# Fitting a nanobody to a YrrS family protein

A tryptophan, next to a tyrosine on a β-strand, is the landmark of this site on a YrrS family protein from Bacilli. The binder is a 112-residue nanobody. All structures and binding effects described here come from computation, not from experiment.

Target sequence: MNKKEVESSDSNVVEAFTADWQPVGTEQTGPHTTNYDDGSQDRKEIKHAAAMATGLDENNMTTYWVGNAGDQKVTTTVFNGNQSEIYRVSLTWHDGQGWQVNKVEKLKEPAH

Starting nanobody: EVQLVESGGGLVQAGGSLRLSCVASGIIPEDSPLAWYRQPPGNERDWVATIGKDFTMYADSVKGRFTVSRDNAKNTLYLQMNSLEPEDTATYYCWDHLTDIWGQGTLVTVSS

Structure prediction before any mutation:
Amino acid sequence: MNKKEVESSDSNVVEAFTADWQPVGTEQTGPHTTNYDDGSQDRKEIKHAAAMATGLDENNMTTYWVGNAGDQKVTTTVFNGNQSEIYRVSLTWHDGQGWQVNKVEKLKEPAH
Amino acid sequence: EVQLVESGGGLVQAGGSLRLSCVASGIIPEDSPLAWYRQPPGNERDWVATIGKDFTMYADSVKGRFTVSRDNAKNTLYLQMNSLEPEDTATYYCWDHLTDIWGQGTLVTVSS
Repeated sequence: MNKKEVESSDSNVVEAFTADWQPVGTEQTGPHTTNYDDGSQDRKEIKHAAAMATGLDENNMTTYWVGNAGDQKVTTTVFNGNQSEIYRVSLTWHDGQGWQVNKVEKLKEPAH
Repeated sequence: EVQLVESGGGLVQAGGSLRLSCVASGIIPEDSPLAWYRQPPGNERDWVATIGKDFTMYADSVKGRFTVSRDNAKNTLYLQMNSLEPEDTATYYCWDHLTDIWGQGTLVTVSS
């Protein structure tokens, strides 16, 4: 993983970075529309991708929000069990390949 | 469409307790995060606490003293404030994450 720090003008962002993350794979086929329902395959795959990109333990990670960020894009805000680390993660869907993280932002307080 | 109205503020001596209420005039989904913010006199609005479907989060300055809760049947968000300090003096606002709607605020004054 080739992590590169990026600058942010958002005062809520402590640090932001990109890397050469790959789409996480998917069992979903055909034309895709994001399913935001808790427990859906998209929510599971998004959570998995966010855990991989942030390094948080997926089994001890809570999702604050998942929201639309444009065509085939979402953001998700997640935090660890003791709430000491809050991240906003930007993702893009790729048909046949799954969700790909584009950017991770560490936050001072929860946001979408 | 949604309106938020805070109440329960007032004058209290240091070490005392208050409970703030925030009543919503519309339906707020159970999984939409609701938050308390406060604005001390002459200062910026600071995050205090957030409640979602299955989590609560607190600013470090209030952990262990403040408790956020919600009663979905009454469309009401609560903030129980214990062991109040003069530094807790502020106008307290509730905020709905989904609609980005703020209440008008309720003043809490903590005297030494």

Residues are numbered sequentially along each chain, not by an antibody scheme. At the start, the binder's P33, F55, H97 and L98 gather around the target's Y64 and W65, while its W47 and M57 lie against the target's P110. Every mutation is in the binder.

## Trial 1: P33V

What happens when valine replaces this CDR1 proline? Predicted affinity is lower, so the starting design stays. P33 rests against the target's Y64 and W65, and the valine variant cannot be placed with confidence. Proline's ring often stacks well on aromatics and restrains the backbone, so either property may be missed.

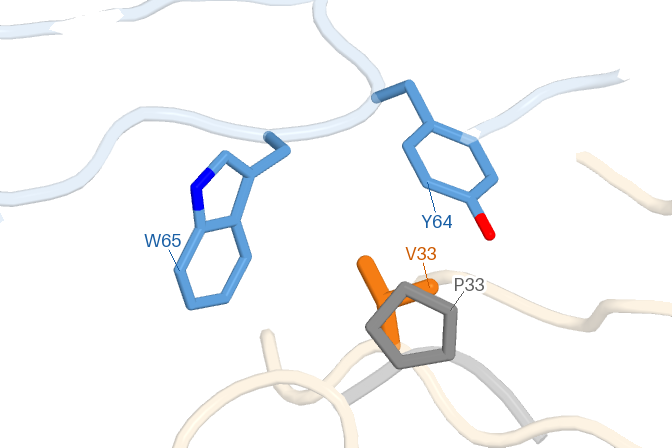
P33V beside the target's Y64 and W65, with the old side chain gray, the new one orange and target residues blue. Throughout, dashed lines are the polar contacts of just the one model drawn; the text follows the consensus of the predictions, so the two can differ.

## Trial 2: K53A

How does alanine compare with lysine here in CDR2? K53A is predicted to weaken binding and is set aside. The lysine only grazes the target's D38, and alanine makes no consistent contact. Opposite charges attract even without close packing, which may explain the loss.

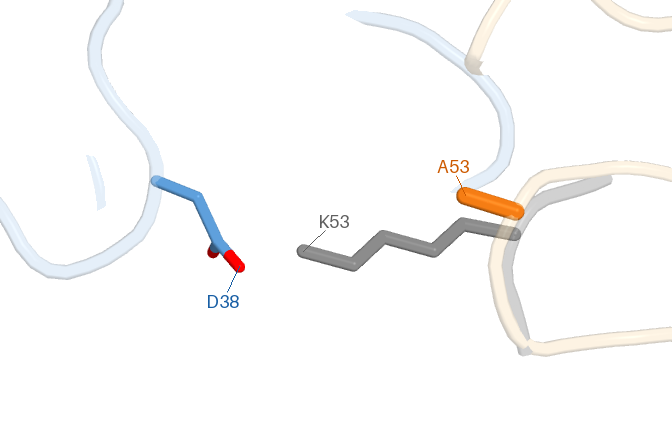
K53A near the target's D38.

## Trial 3: F55R

Can arginine stand in for this CDR2 phenylalanine? The variant is a far poorer predicted binder and is dropped. F55 lies against the target's T62, Y64 and F79, whereas the arginine variant has no reliable pose. A flexible, charged side chain probably suits this largely nonpolar patch badly.

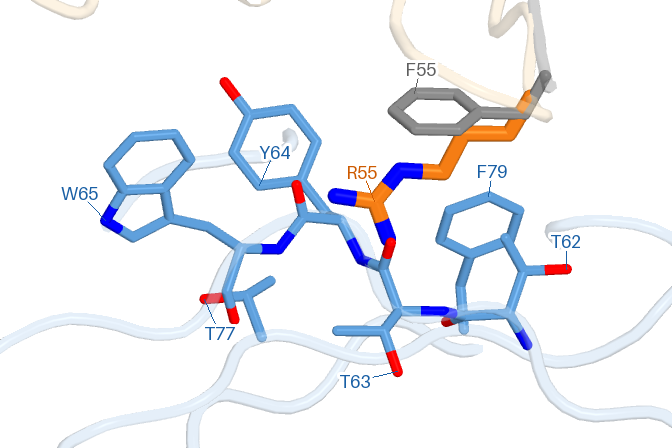
F55R, laid onto the earlier design's pose, with the target's T62, Y64, W65 and F79.

## Trial 4: F55I

What about isoleucine at the same position? F55I is predicted to bind much more weakly, and phenylalanine stays. Again the pose is uncertain. Hydrophobicity alone seems insufficient: a short, branched side chain may not span the target's T62, Y64 and F79 as a flat ring does.

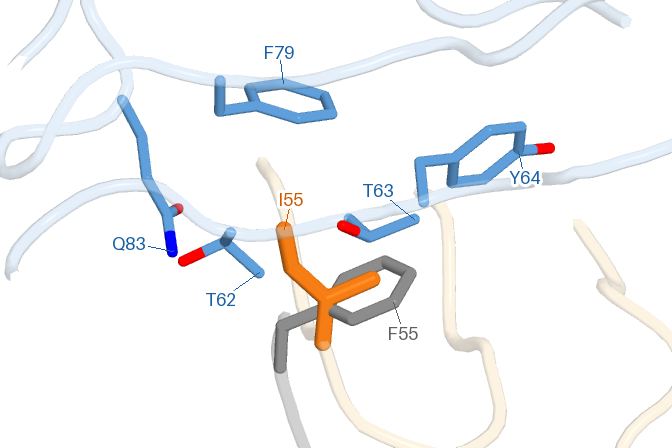
F55I among the target's T62, Y64 and F79.

## Trial 5: D54S/F55Y

How does tyrosine at 55 fare alongside serine at 54? The pair is expected to make a much weaker binder and is not kept. D54 only brushes the target's T62, F55 is well packed, and the variant has no dependable placement. Tyrosine's hydroxyl might crowd the patch, but the two mutations cannot be judged separately.

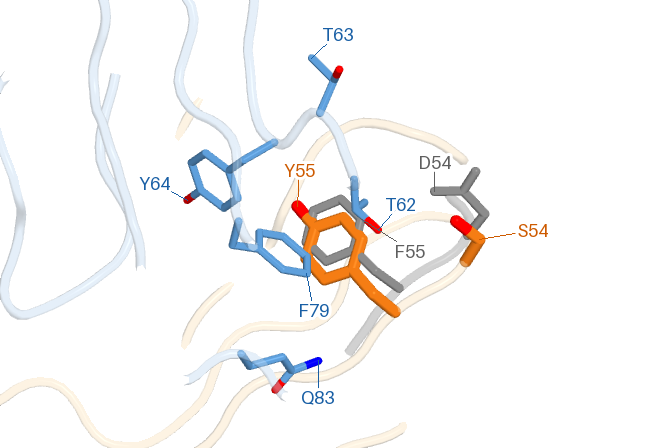
D54S/F55Y near the target's T62, Y64 and F79.

## Trial 6: P33D

What does aspartate do at position 33? Predicted affinity is far lower, leaving the starting design in place. As with valine, no trustworthy pose emerges. The larger penalty may reflect putting a negative charge against the target's Y64 and W65 on top of losing proline's ring.

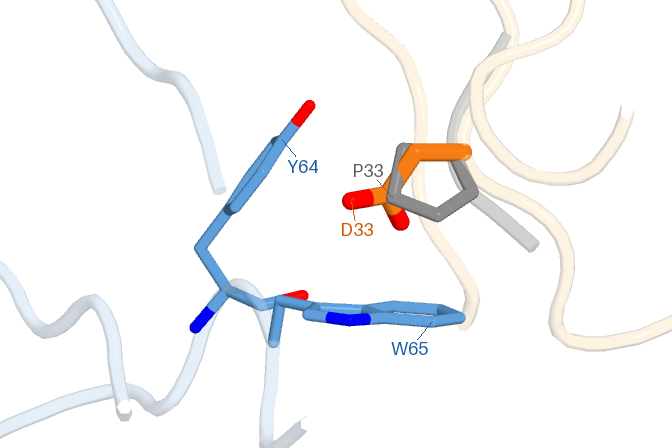
P33D, laid onto the earlier design's pose, with the target's Y64 and W65.

## Trial 7: H97N/L98K

What follows from putting asparagine and lysine into CDR3? Predicted binding is about the same, and neither is adopted. H97 touches the target's Y64, W65 and H112 and hydrogen-bonds to H112. N97 touches only Y64, with a hydrogen bond that may offset the losses. K98 lies on the target's W65, as leucine does.

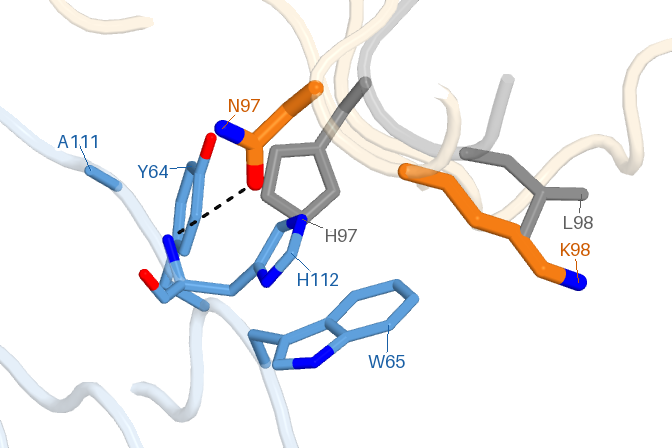
H97N/L98K with the target's Y64, W65 and H112.

## Trial 8: H97F/L98R

And with phenylalanine and arginine at those positions? This pair is predicted to strengthen binding and becomes the best design so far. F97 keeps histidine's three neighbors without its hydrogen bond, and R98 stays on the target's W65.

The interface also shifts. The binder's T50 and M57 now meet the target's Y64, T50 with a hydrogen bond, while the binder's P33 leaves Y64 and its Y37 loses a hydrogen bond to the target's E109. Better enclosure of Y64 may explain the gain, though neither mutation can be credited alone.

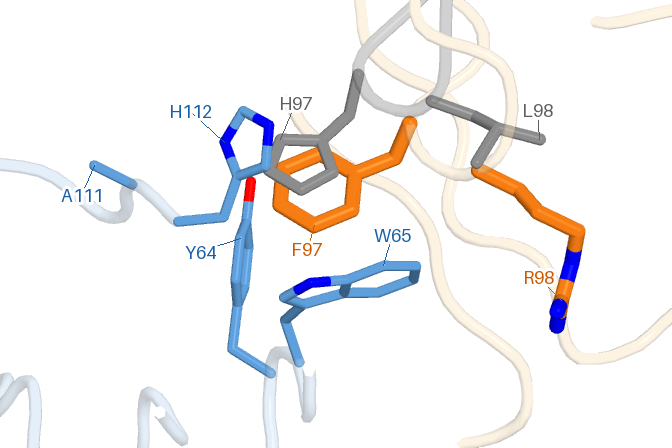
H97F/L98R with the target's Y64, W65 and H112.

## Trial 9: R98W

How does tryptophan compare with the new arginine? R98W is a poorer predicted binder, so R98 remains. Both side chains lie against the target's W65, and the contacts do not explain the difference.

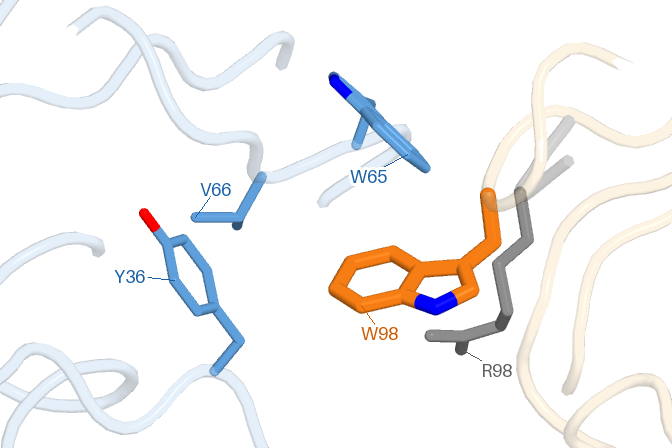
R98W near the target's Y36, W65 and V66.

## Trial 10: F97M

What if position 97 becomes methionine? The variant is predicted to bind more tightly and takes over as the best design so far. M97 meets the same target residues as phenylalanine: Y64, W65 and H112. Its flexible, sulfur-containing chain may settle among these rings more easily, although the contacts alone do not show why it is favored.

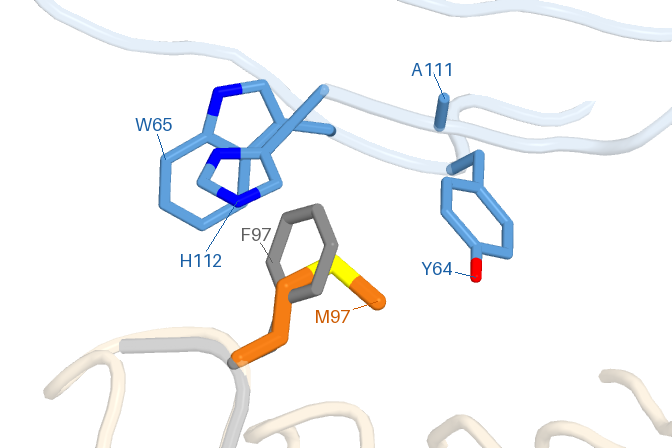
F97M among the target's Y64, W65 and H112.

## Trial 11: R98Q

What does swapping arginine for glutamine do? Predicted affinity is essentially unchanged, and R98 is retained. With M97 in place, arginine only skims the target's W65, as does glutamine. The positive charge appears to contribute little.

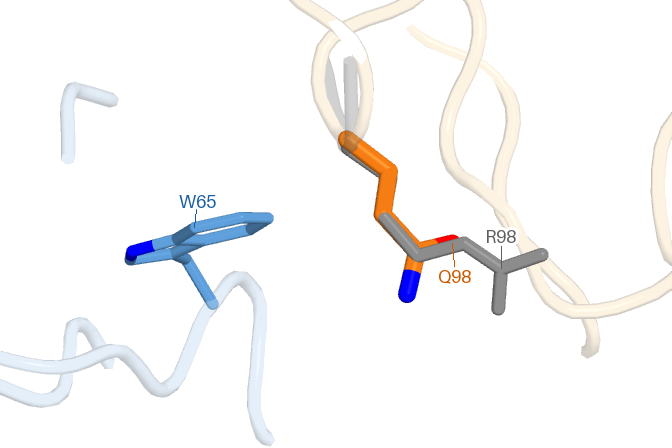
R98Q beside the target's W65.

## Trial 12: W95Y

How does tyrosine serve in place of this CDR3 tryptophan? W95Y is expected to be a stronger binder and joins the best design so far. W95 leans on the target's H112, whereas Y95 hydrogen-bonds to it. Histidine can donate or accept a hydrogen bond, so a well-placed hydroxyl plausibly offers more than a larger ring.

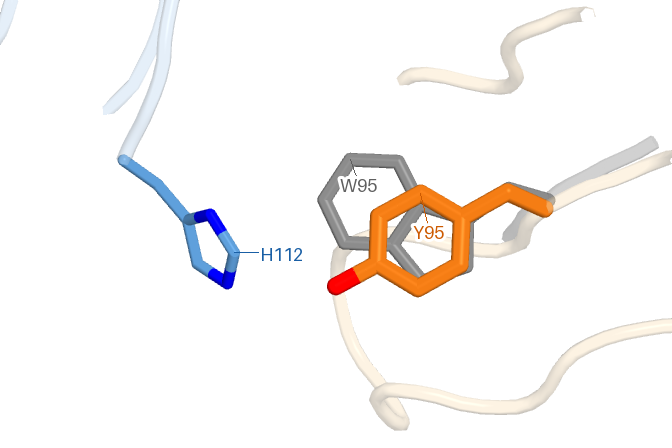
W95Y beside the target's H112.

## Trial 13: T50M/M97Y

What comes of methionine at 50 with tyrosine at 97? The combination is predicted to weaken binding greatly and is discarded. M50 touches the target's Y64 and P110 but lacks threonine's hydrogen bond to Y64. Y97 leaves the target's Y64 and W65 for P110, A111 and H112, hydrogen-bonding to the P110 backbone.

The binder's M57 also loses Y64, and a salt bridge present by now between its K53 and the target's D38 breaks. The hold on Y64 seems to loosen, and either mutation could be responsible.

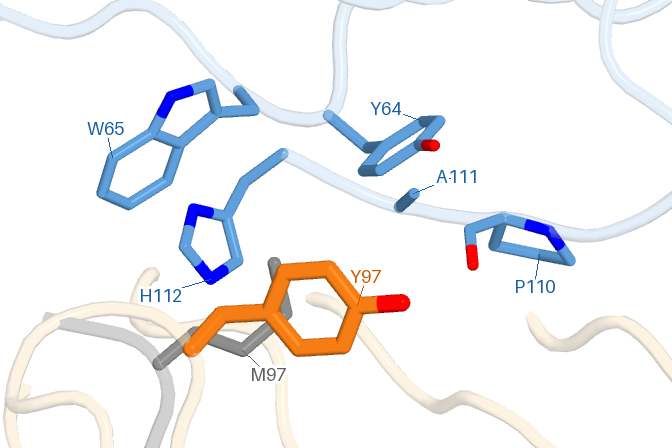
M97Y with the target's Y64, W65, P110, A111 and H112.

## Trial 14: R98G

What if position 98 has no side chain at all? Predicted binding is much the same, so the best design so far keeps R98. Glycine, like arginine, makes only glancing contact with the target's W65, suggesting that this side chain carries little of the interface.

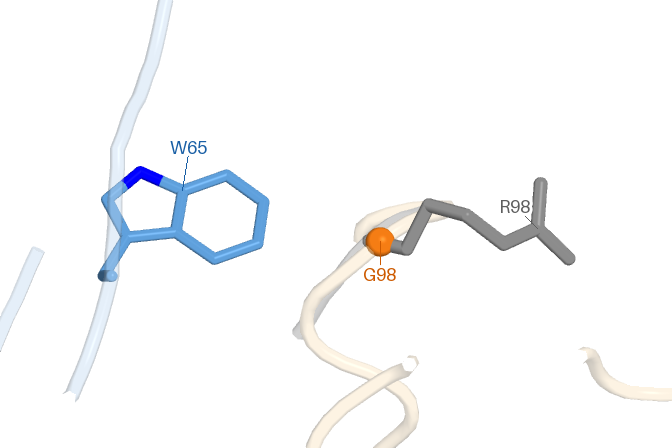
R98G beside the target's W65.

## Trial 15: M57W

How does tryptophan fit at this CDR2 position? M57W is a much poorer predicted binder and is not carried forward. M57 reaches the target's Y64, F79, Q83, I86 and P110, and W57 keeps all but Y64. The rigid double ring probably cannot follow this surface as methionine does.

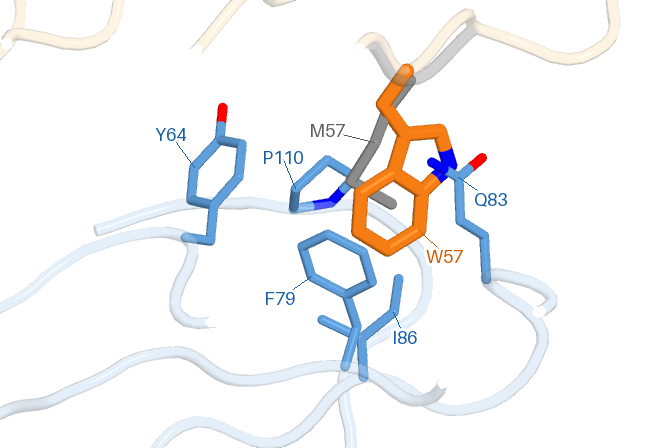
M57W among the target's Y64, F79, Q83, I86 and P110.

## Trial 16: T50L

What does leucine do at position 50? Predicted affinity is much lower, and threonine stays. Like M50, L50 touches the target's Y64 and P110 without the hydrogen bond. Again the binder's K53 loses its salt bridge and M57 loses Y64, and here M97 also leaves the target's W65. A larger nonpolar residue at 50 thus seems enough to unsettle the interface, through bulk, the missing hydroxyl or both.

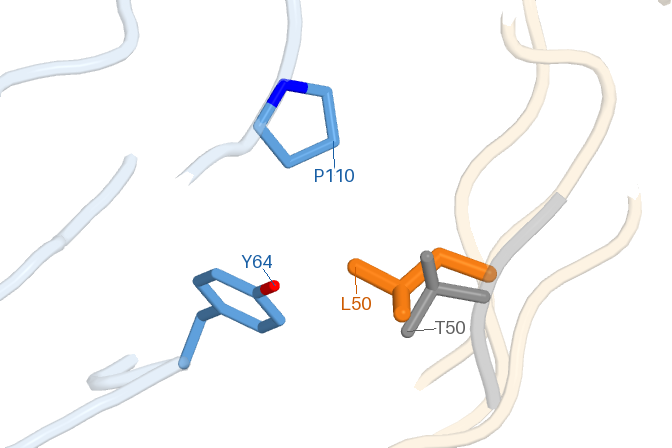
T50L with the target's Y64 and P110.

## Trial 17: F55H/R98A

How do histidine at 55 and alanine at 98 fare together? The variant is predicted to bind far more weakly and is set aside. H55 keeps the target's T62 and F79 but loses Y64, while A98 grazes W65 as arginine does. Since glutamine and glycine are tolerated at 98, the smaller, more polar ring at 55 is the likelier cause, though it is not tested alone.

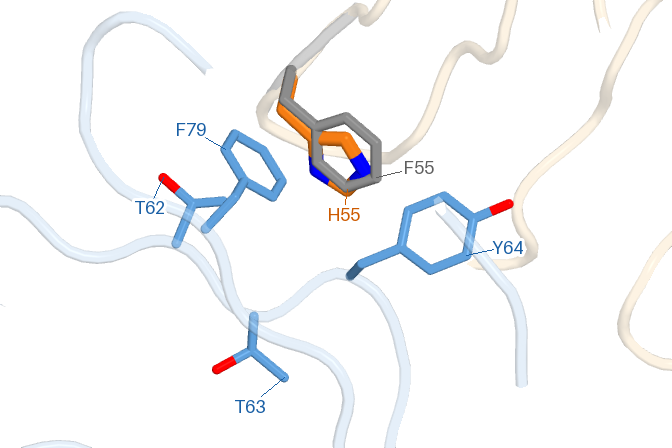
F55H with the target's T62, Y64 and F79.

## What this target wants

The best design overall comes from trial 12 and carries W95Y/H97M/L98R. It is a far better predicted binder than the start, with a confidently modelled interface.

Final nanobody: EVQLVESGGGLVQAGGSLRLSCVASGIIPEDSPLAWYRQPPGNERDWVATIGKDFTMYADSVKGRFTVSRDNAKNTLYLQMNSLEPEDTATYYCYDMRTDIWGQGTLVTVSS

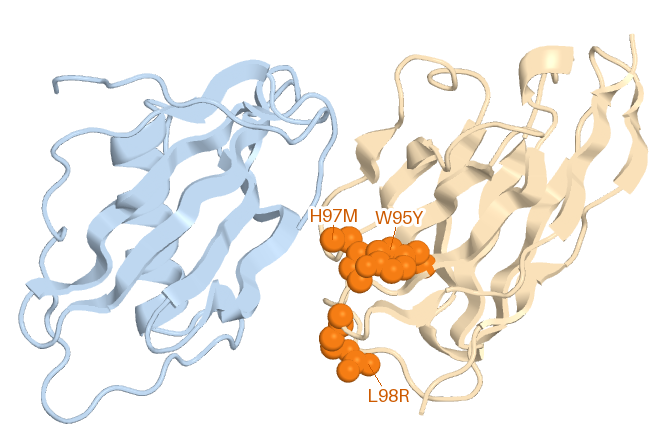
The final complex, with the target pale blue, the binder pale orange and side chains that differ from the start as orange spheres.

The predictions favor surrounding the target's Y64 with four binder residues: a small, hydrogen-bonding threonine at 50, phenylalanine at 55, and flexible methionines at 57 and 97. F55 also covers the target's T62 and F79, M57 extends to I86 and P110, and M97 reaches W65 and H112.

Around this core, they favor tyrosine at 95 to hydrogen-bond with the target's H112 and lysine at 53 to pair with its D38. The binder's W47 rests on the target's E109 and P110, and its T56 makes a backbone hydrogen bond to Q83, though neither is varied. Position 98 accepts arginine, glutamine or glycine.

The predictions disfavor larger nonpolar residues at 50, tryptophan at 57 or 98, and valine or aspartate in place of the starting P33. Every variant that replaces F55 is a far poorer predicted binder, so that ring is best left alone.